The target is TsaE, a cyanobacterial tRNA threonylcarbamoyladenosine biosynthesis protein: MPETITIEVYADNLHATQAIATQLAQLVQAGTIILLEGNLGSGKTTFMQAFGYALGINTTIASPTFTLIDEYIEGRLPLYHIDLYRLEPSQVPSLHLEEYWRGEDFPLGVVAIEWASKLPSIPAEHLKINLSAPMQSSCNKNEDLYLSQTDITLDEDFIDNLPSDRLIQLIAQGATYVELLKQFQLA

The starting design is a 68-residue minibinder: QSDLDDRLRSASPKLYIRITYTDSDGDEYVFAYQAEAVFEFEDGGRVRLARLDPPIDAEAPASERRHQ

Backbone model:
């Protein structure tokens, strides 16, 4: 049976998102596929900017919603940042996105995909990163709009009592990604 | 001044971490702990996670026993 690992990080600000992105950038290897998920205001851009900076990319990383694919080759690894939001699933096969992780036409690097549900099939092995803003109490104008979330799935008394505005989930699919997250735990 | 203090405080966020691991036999293990993230800005955005508390005991919700 395949091993699995999930890491849940609870914190009260986007600096935690920066910390997790920075840590992961230190650990990823060529051929890594990241599926980045989260609603507006969940921290996806903060994640990508910190991740790219930690890879050694000095260019400002912007969401590729309109360009579809942005490539950054100046860092430790190539970064292929893909956002499928504007596409219908029927349009995606013509982009031949699998070439970014097969290593045929593009040097292997890190592929970060937003809106990966648009893919005709999800790569079997990947790192899924879910970003959410789980808190309920009130709407605060000085921060992005909180997404209120009643979280009955938090089974630990320790977790239930944390003052947390953010949940970052790292979910490994496949042996390579299980080993990556084991290294994350030990680092 | 208070802005600077807030920025320094935010630069070392406290993280509450829960890890769920399922082994090849299908047994599930849960670990939880606190850590502080320490940024090393001058070295190109590196971070170190420093544990703050003793490790919290693991939980095995499907089985109380390991089969290894």
């Amino acid at each position: 049976m395949p091993e699995t690992i999930t890491i849940e990080v609870y914190a009260d600000n986007l600096h935690a998102t920066q910390a997790i992105a920075t840590q992961l950038a230190q650990l990823v290897q060529a051929g890594t596929i990241i599926l980045l998920e989260g609603n507006l205001g969940s921290g996806k851009t903060t994640f990508m900017q910190a991740f790219g900076y930690a890879l050694g990319i000095n260019t400002t990383i912007a969401s590729p919603t309109f360009t579809l694919i942005d490539e950054y080759i100046e860092g430790r690894l190539p970064l292929y940042h893909i956002d499928l939001y504007r596409l219908e699933p029927s349009q995606v096969p013509s982009l031949h996105l699998e070439e970014y992780w097969r290593g045929e036409d593009f040097p292997l690097g890190v592929v970060a995909i937003e809106w990966a549900s648009k893919l005709p099939s999800i790569p079997a092995e990947h790192l899924k990163i879910n970003l959410s803003a789980p808190m309920q109490s009130s709407c605060n104008k000085n921060e992005d709009l909180y997404l209120s979330q009643t979280d009955i799935t938090l089974d630990e008394d320790f977790i239930d009592n944390l003052p947390s505005d953010r949940l970052i989930q790292l979910i490994a699919q496949g042996a390579t990604y299980v080993e990556l997250l084991k290294q994350f735990q030990l680092a | 001044q208070s802005d600077l203090d807030d920025r320094l405080r935010s630069a070392s966020p406290k993280l509450y971490i829960r890890i769920t691991y399922t082994d090849s036999d299908g047994d599930e293990y849960v670990f939880a702990y606190q850590a502080e993230a320490v940024f090393e800005f001058e070295d190109g955005g590196r971070v170190r996670l420093a544990r703050l508390d003793p490790p919290i005991d693991a939980e095995a919700p499907a089985s109380e026993r390991r089969h290894q």

The binder's first strand pairs with the target's N-terminal strand, from Thr4 to Tyr10. Other binder residues meet the target helix running from His15 to Gln26, and a patch around target Phe158 and Leu162. All structures and effects on binding here are computed, and none has been tested experimentally. Each trial makes substitutions in the binder and is compared with the baseline, the best design so far, initially the starting design.

Does Phe41→Tyr/Leu52→Phe/Ala58→Leu leave affinity intact, given that only Phe41 grazes the target, at Tyr53? Yes, predicted affinity is about the same, and the baseline stays. None of the new side chains makes steady contact, which probably explains the indifference.

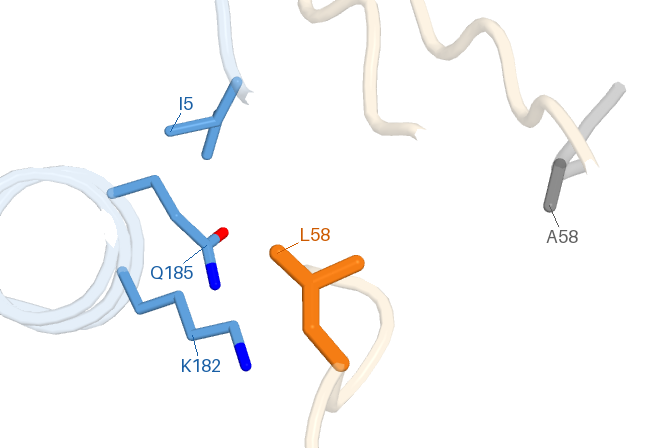
Ala58→Leu near target Ile5, Lys182 and Gln185, with the old binder laid onto the new pose, the old side chain gray, the new one orange and target residues blue. The close-ups each come from a single predicted structure, whose polar contacts are dashed; the text counts only contacts that most of the models share.

What is the effect of Tyr16→Phe/Phe41→Tyr/Ala58→Leu? Tyr16 pairs its backbone with target Tyr10 and rests against Tyr10, Phe158 and Leu162; the other two contribute little contact or none. The predicted effect is neutral. Although the pose shifts, Phe16 keeps those contacts, suggesting the hydroxyl is dispensable.

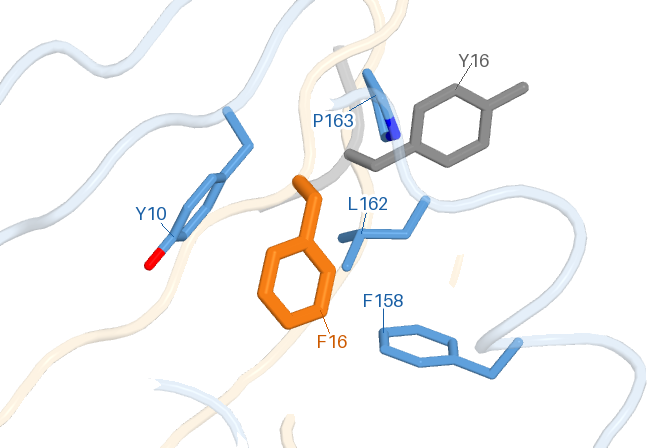
Tyr16→Phe beside target Tyr10, Phe158 and Leu162.

How does Ala32→Asn/Val47→Pro alter recognition? Ala32 has no steady partner, while Val47 lies against target Ala19, Thr22 and Gln23 and hydrogen-bonds through its backbone to Gln26. Predicted recognition worsens. Asn32 reaches target Phe158, but the pose moves and Pro47 only brushes target Tyr53. Proline lacks an amide hydrogen and restricts the backbone, so it may distort this loop.

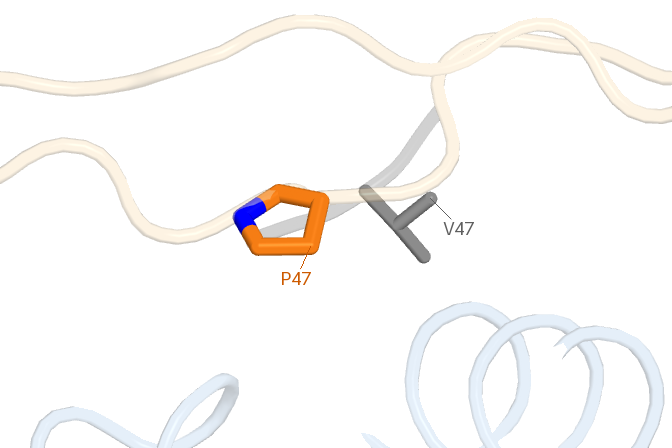
Val47→Pro, with the old binder laid onto the new pose and no target residue close enough to draw.

Is Val47→Pro/Glu59→Ser/Pro61→Val an upgrade, when only Val47 holds the target, along that same helix? No, it is a predicted downgrade. Ser59 and Val61 make no steady contact, and Pro47 again gives up the helix, making it the likelier cause.

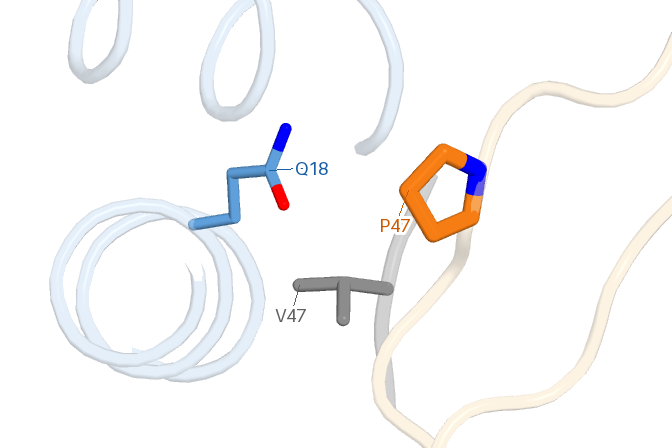
Val47→Pro near target Gln18, with the old binder laid onto the new pose.

How does Pro13→Thr/Leu15→Gln/Leu49→Arg look for binding? Pro13 sits against target His15 and Ala16, Leu15 against Val9 and Ala16, and Leu49 against Gln23 and Phe184. It looks poor: predicted binding deteriorates sharply. In a shifted pose, Gln15 keeps only target Val9, while Thr13 and Arg49 make glancing contacts. Polar side chains probably suit the nonpolar Val9 and Ala16 patch badly, though no substitution is isolated.

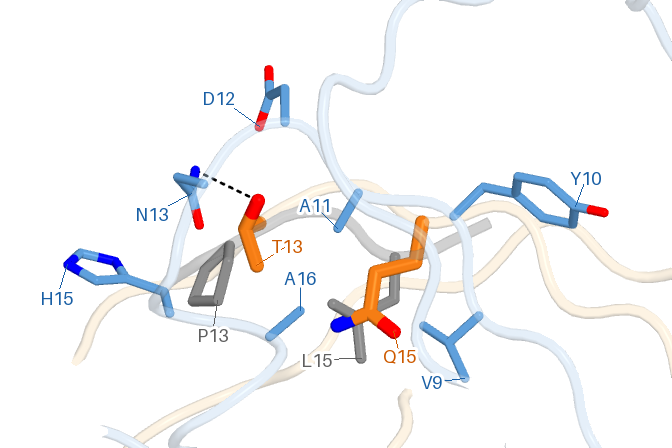
Leu15→Gln and Pro13→Thr near target Val9, His15 and Ala16.

Does Ser24→Lys/Gly44→Asp/Leu49→Tyr disrupt association? Ser24 skims target Met1 and Glu3, Gly44 skims Tyr53 and Ala54, and Leu49 rests on Gln23 and Phe184. Yes, modelled association suffers. Lys24 settles against target Glu3, but Asp44 has no steady partner and Tyr49 merely brushes Thr22. The binder shifts and loses contacts with target Val9, Gln18 and Ala19, which may outweigh its gains.

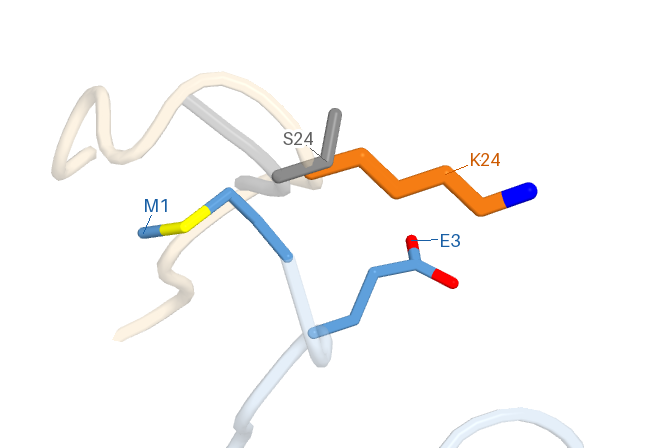
Ser24→Lys beside target Met1 and Glu3.

Does affinity survive Leu15→Val/Tyr16→Phe/Val47→Pro, which replaces residues touching target Val9 and Ala16, the Phe158 patch and the helix, respectively? No, predicted affinity drops. The pose changes: Val15 loses target Ala16, Phe16 retains only Tyr10, and Pro47 moves to Tyr53. Proline is again a suspect, though all three lose contacts.

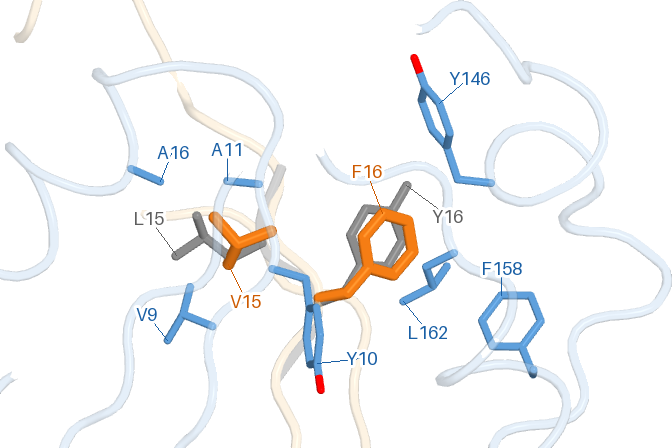
Tyr16→Phe and Leu15→Val near target Val9, Tyr10, Ala16 and Phe158.

What does Leu15→Phe/Ala37→Lys/Gly45→Ser do to binding? Leu15 contacts target Val9 and Ala16, Ala37 grazes Ala19, and Gly45 lightly touches Thr22, Gln26, Tyr53 and Ala54. The prediction is strongly unfavourable. The complex cannot be placed reliably, so contacts offer no explanation. All three residues grow, making crowding one possibility.

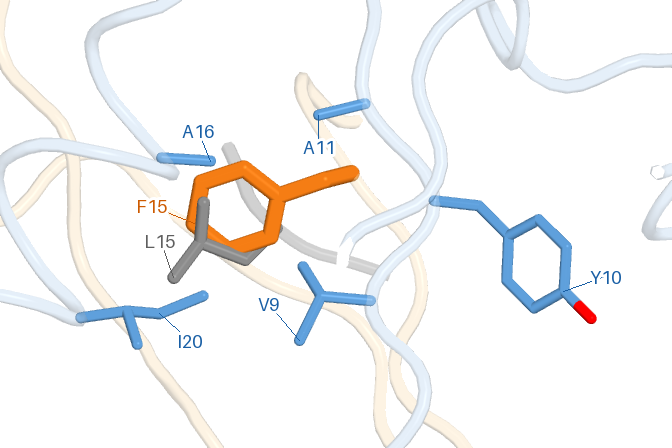
Leu15→Phe near target Val9, Ala16 and Ile20.

How does Tyr16→Phe/Arg51→Met change recognition, where Tyr16 touches target Tyr10, Phe158 and Leu162 and Arg51 brushes Gln185? Predicted recognition is essentially unchanged. Phe16 keeps only target Tyr10 and Met51 has no steady partner. New contacts from binder Asp5, Leu8 and Ala11 may compensate.

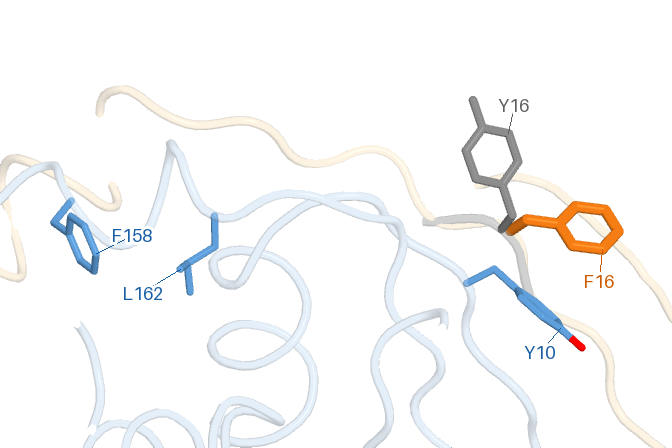
Tyr16→Phe with target Tyr10, Phe158 and Leu162.

Is Tyr21→Glu/Leu49→Arg an upgrade over the baseline? Tyr21 hydrogen-bonds to target Glu3 and leans on Lys182, while Leu49 touches Gln23 and Phe184. Yes, it is a predicted upgrade and becomes the baseline. Glu21 forms a salt bridge with target Lys182 and contacts Pro2 and Ile5, while Arg49 touches the target only lightly. The pose shifts, bringing binder Leu4 and Asp5 onto target Tyr53. Both the charge pairing and the repositioning may help, but neither substitution is tested alone.

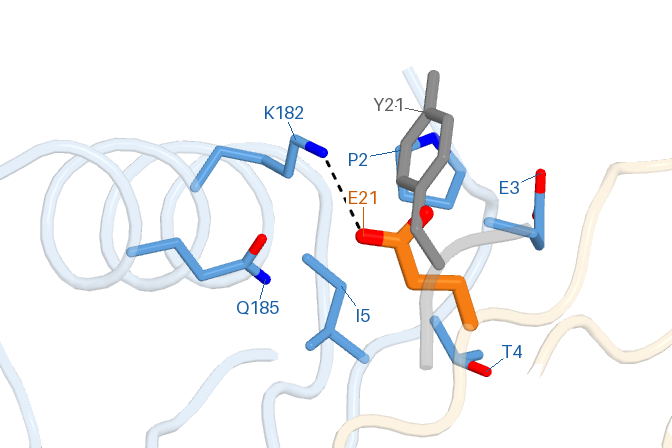
Tyr21→Glu among target Pro2, Glu3, Ile5 and Lys182.

How promising is Ile17→Phe/Thr22→Arg/Leu52→Pro? Ile17 skims the target strand and Phe158, Thr22 pairs with target Glu3 and Thr4, and Leu52 grazes Ala187. The outlook is poor, with weaker predicted binding. Phe17 gains target Val9 and Ile20, and Pro52 settles on Ala187. Arg22 keeps the backbone pairing but loses threonine's extra hydrogen bond to target Thr4, and binder Ala50 loses its bond to target Gln23. These losses may outweigh the added packing.

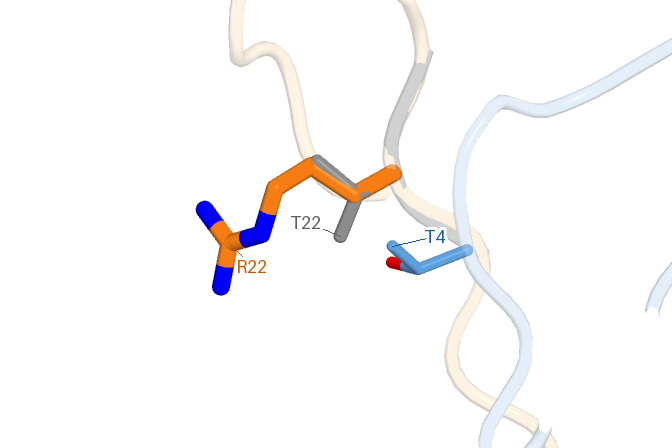
Thr22→Arg beside target Thr4.

Does Tyr16→Phe/Pro61→Val disturb association, now that Tyr16 rests on target Phe158, Leu162 and Pro163 and Pro61 has no steady partner? No, predicted association is about the same. Phe16 trades target Pro163 for packing with Tyr10 and Leu154, and Val61 stays clear. Either ring appears to suit this nonpolar patch.

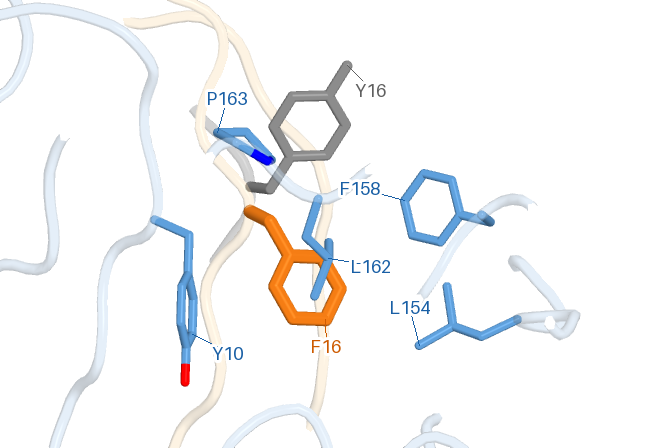
Tyr16→Phe among target Tyr10, Leu154, Phe158, Leu162 and Pro163.

Does Glu42→Asp/Ala58→Leu/Glu59→Ser, at three positions without steady target contact, leave affinity intact? Predicted affinity actually increases, and this design becomes the baseline. Leu58 lies against target Lys182, Ser59 brushes Leu186, and Asp42 remains unengaged. Binder Ser24 pairs with target Met1, while Glu21 loses its salt bridge. Leucine may suit lysine's hydrocarbon stem, but it made no steady contact in two earlier neutral trials, so any benefit probably depends on the other changes.

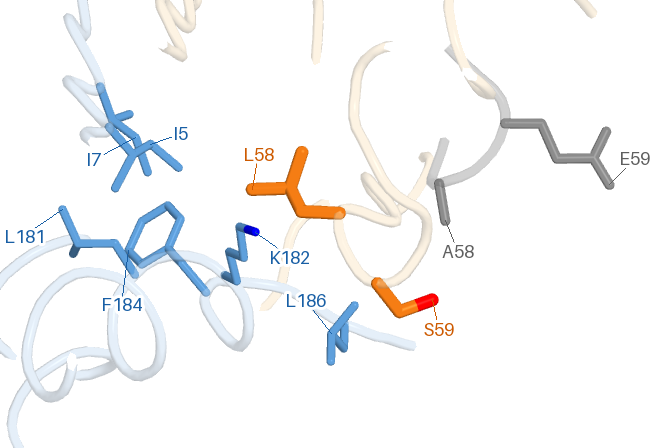
Ala58→Leu and Glu59→Ser near target Lys182, Phe184 and Leu186, with the old binder laid onto the new pose.

What is the effect of Leu15→Val/Tyr16→Phe/Asp53→Arg? Leu15 touches target Val9 and Ala16, Tyr16 covers the Phe158 patch, and binder Asp53 has no steady partner. Predicted binding is essentially unaltered, so the baseline stays. Val15 keeps only target Val9, Phe16 remains on the patch, and Arg53 is unengaged. A smaller nonpolar residue seems tolerable at 15.

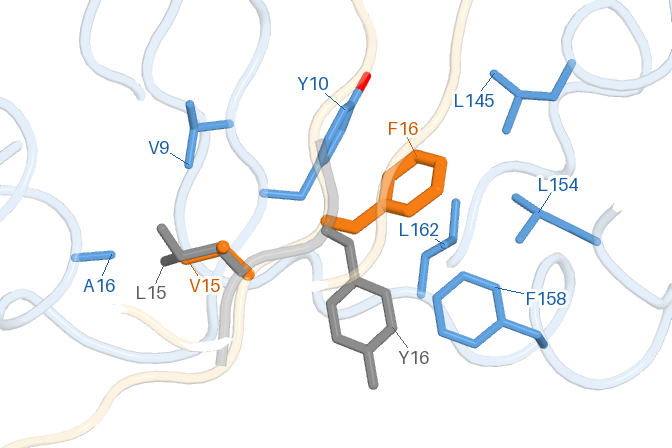
Leu15→Val and Tyr16→Phe near target Val9, Tyr10, Ala16 and Phe158.

How does Pro13→Phe/Tyr16→Phe/Val47→Pro alter recognition? Pro13 contacts target His15 and Ala16, Tyr16 the Phe158 patch, and Val47 now Tyr53. Predicted recognition worsens greatly. Phe13 adds target Ala19 and Phe16 keeps its contacts, but Pro47 only grazes Thr22 and Tyr53. Binder Leu4 and Asp5 also release target Tyr53. Since Phe16 is tolerated elsewhere, Phe13 or Pro47 is probably responsible.

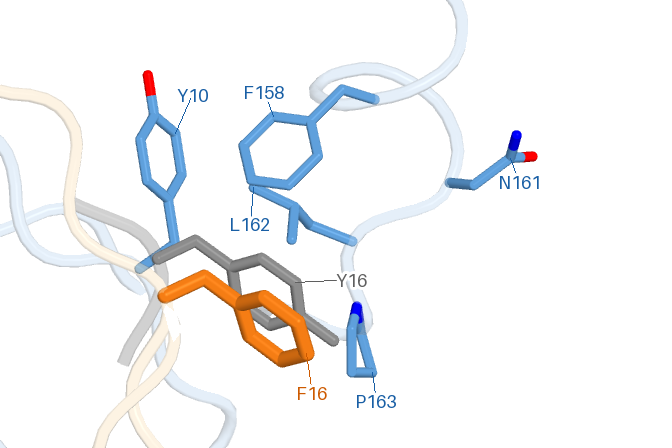
Tyr16→Phe beside target Tyr10, Phe158, Leu162 and Pro163.

Is Tyr16→Val/Arg46→Thr an upgrade? Tyr16 covers the Phe158 patch, while Arg46 lies on target Tyr53 and hydrogen-bonds to its backbone and to Asn58. No, it is a predicted downgrade. Val16 keeps the same partners, but Thr46 loses both hydrogen bonds. Threonine is probably too short to reach, although losing the ring at 16 may also matter.

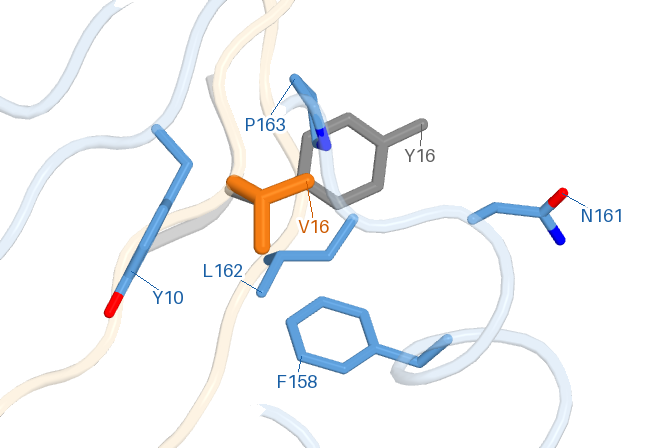
Tyr16→Val beside target Tyr10, Phe158, Leu162 and Pro163.

How does Leu15→Val/Val47→Pro look, with Leu15 on target Val9 and Ala16 and Val47 on Tyr53? It looks poor: predicted binding falls steeply. Val15 keeps only target Val9, Pro47 makes glancing contacts, and binder Leu4 loses target Tyr53. Val15 was tolerated in a trial on this same baseline, which points to the proline.

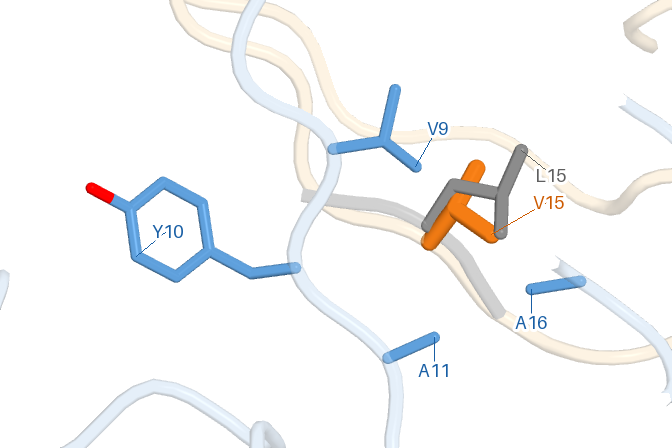
Leu15→Val near target Val9 and Ala16.

The best design carries Tyr21→Glu/Glu42→Asp/Leu49→Arg/Ala58→Leu/Glu59→Ser and is predicted to bind far better than the start, with a confidently modelled interface: QSDLDDRLRSASPKLYIRITETDSDGDEYVFAYQAEAVFEFDDGGRVRRARLDPPIDLSAPASERRHQ

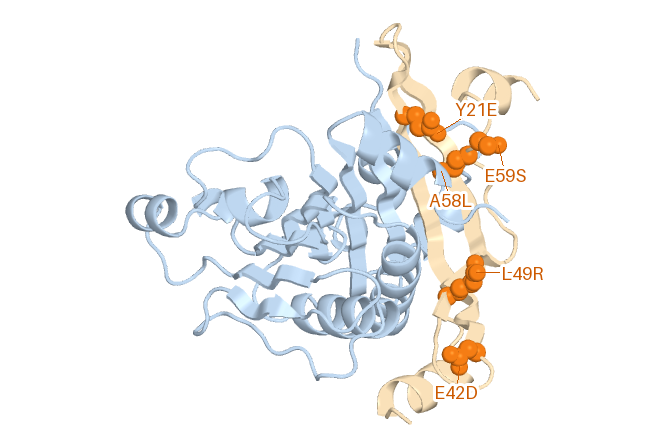
The final complex, with the target pale blue, the binder pale orange and side chains that differ from the start as orange spheres.

What does this target want from a binder? The predictions favour a strand whose backbone at 16, 18, 20, 22 and 24 pairs with the target from Tyr10 to Met1. Along it, they favour leucine or valine at 15 against target Val9, tyrosine or phenylalanine at 16 on the Phe158 patch, Arg18 opposite target Glu8, Ile19 against target Ile5 and Ile7, and Thr22 bonding to target Thr4. Binder Pro13 and Phe39 cover the target helix, while Leu4, Asp5, Val47 and the long, hydrogen-bonding Arg46 gather around target Tyr53. Glu21 and Leu58 arrive in the favoured combinations and end up against target Ile5 and Lys182, respectively.

The predictions argue most consistently against proline at 47, since every design carrying it fares worse. Glutamine or phenylalanine at 15, replacing Pro13 and shortening Arg46 also appear only in poorer designs, though always alongside other substitutions.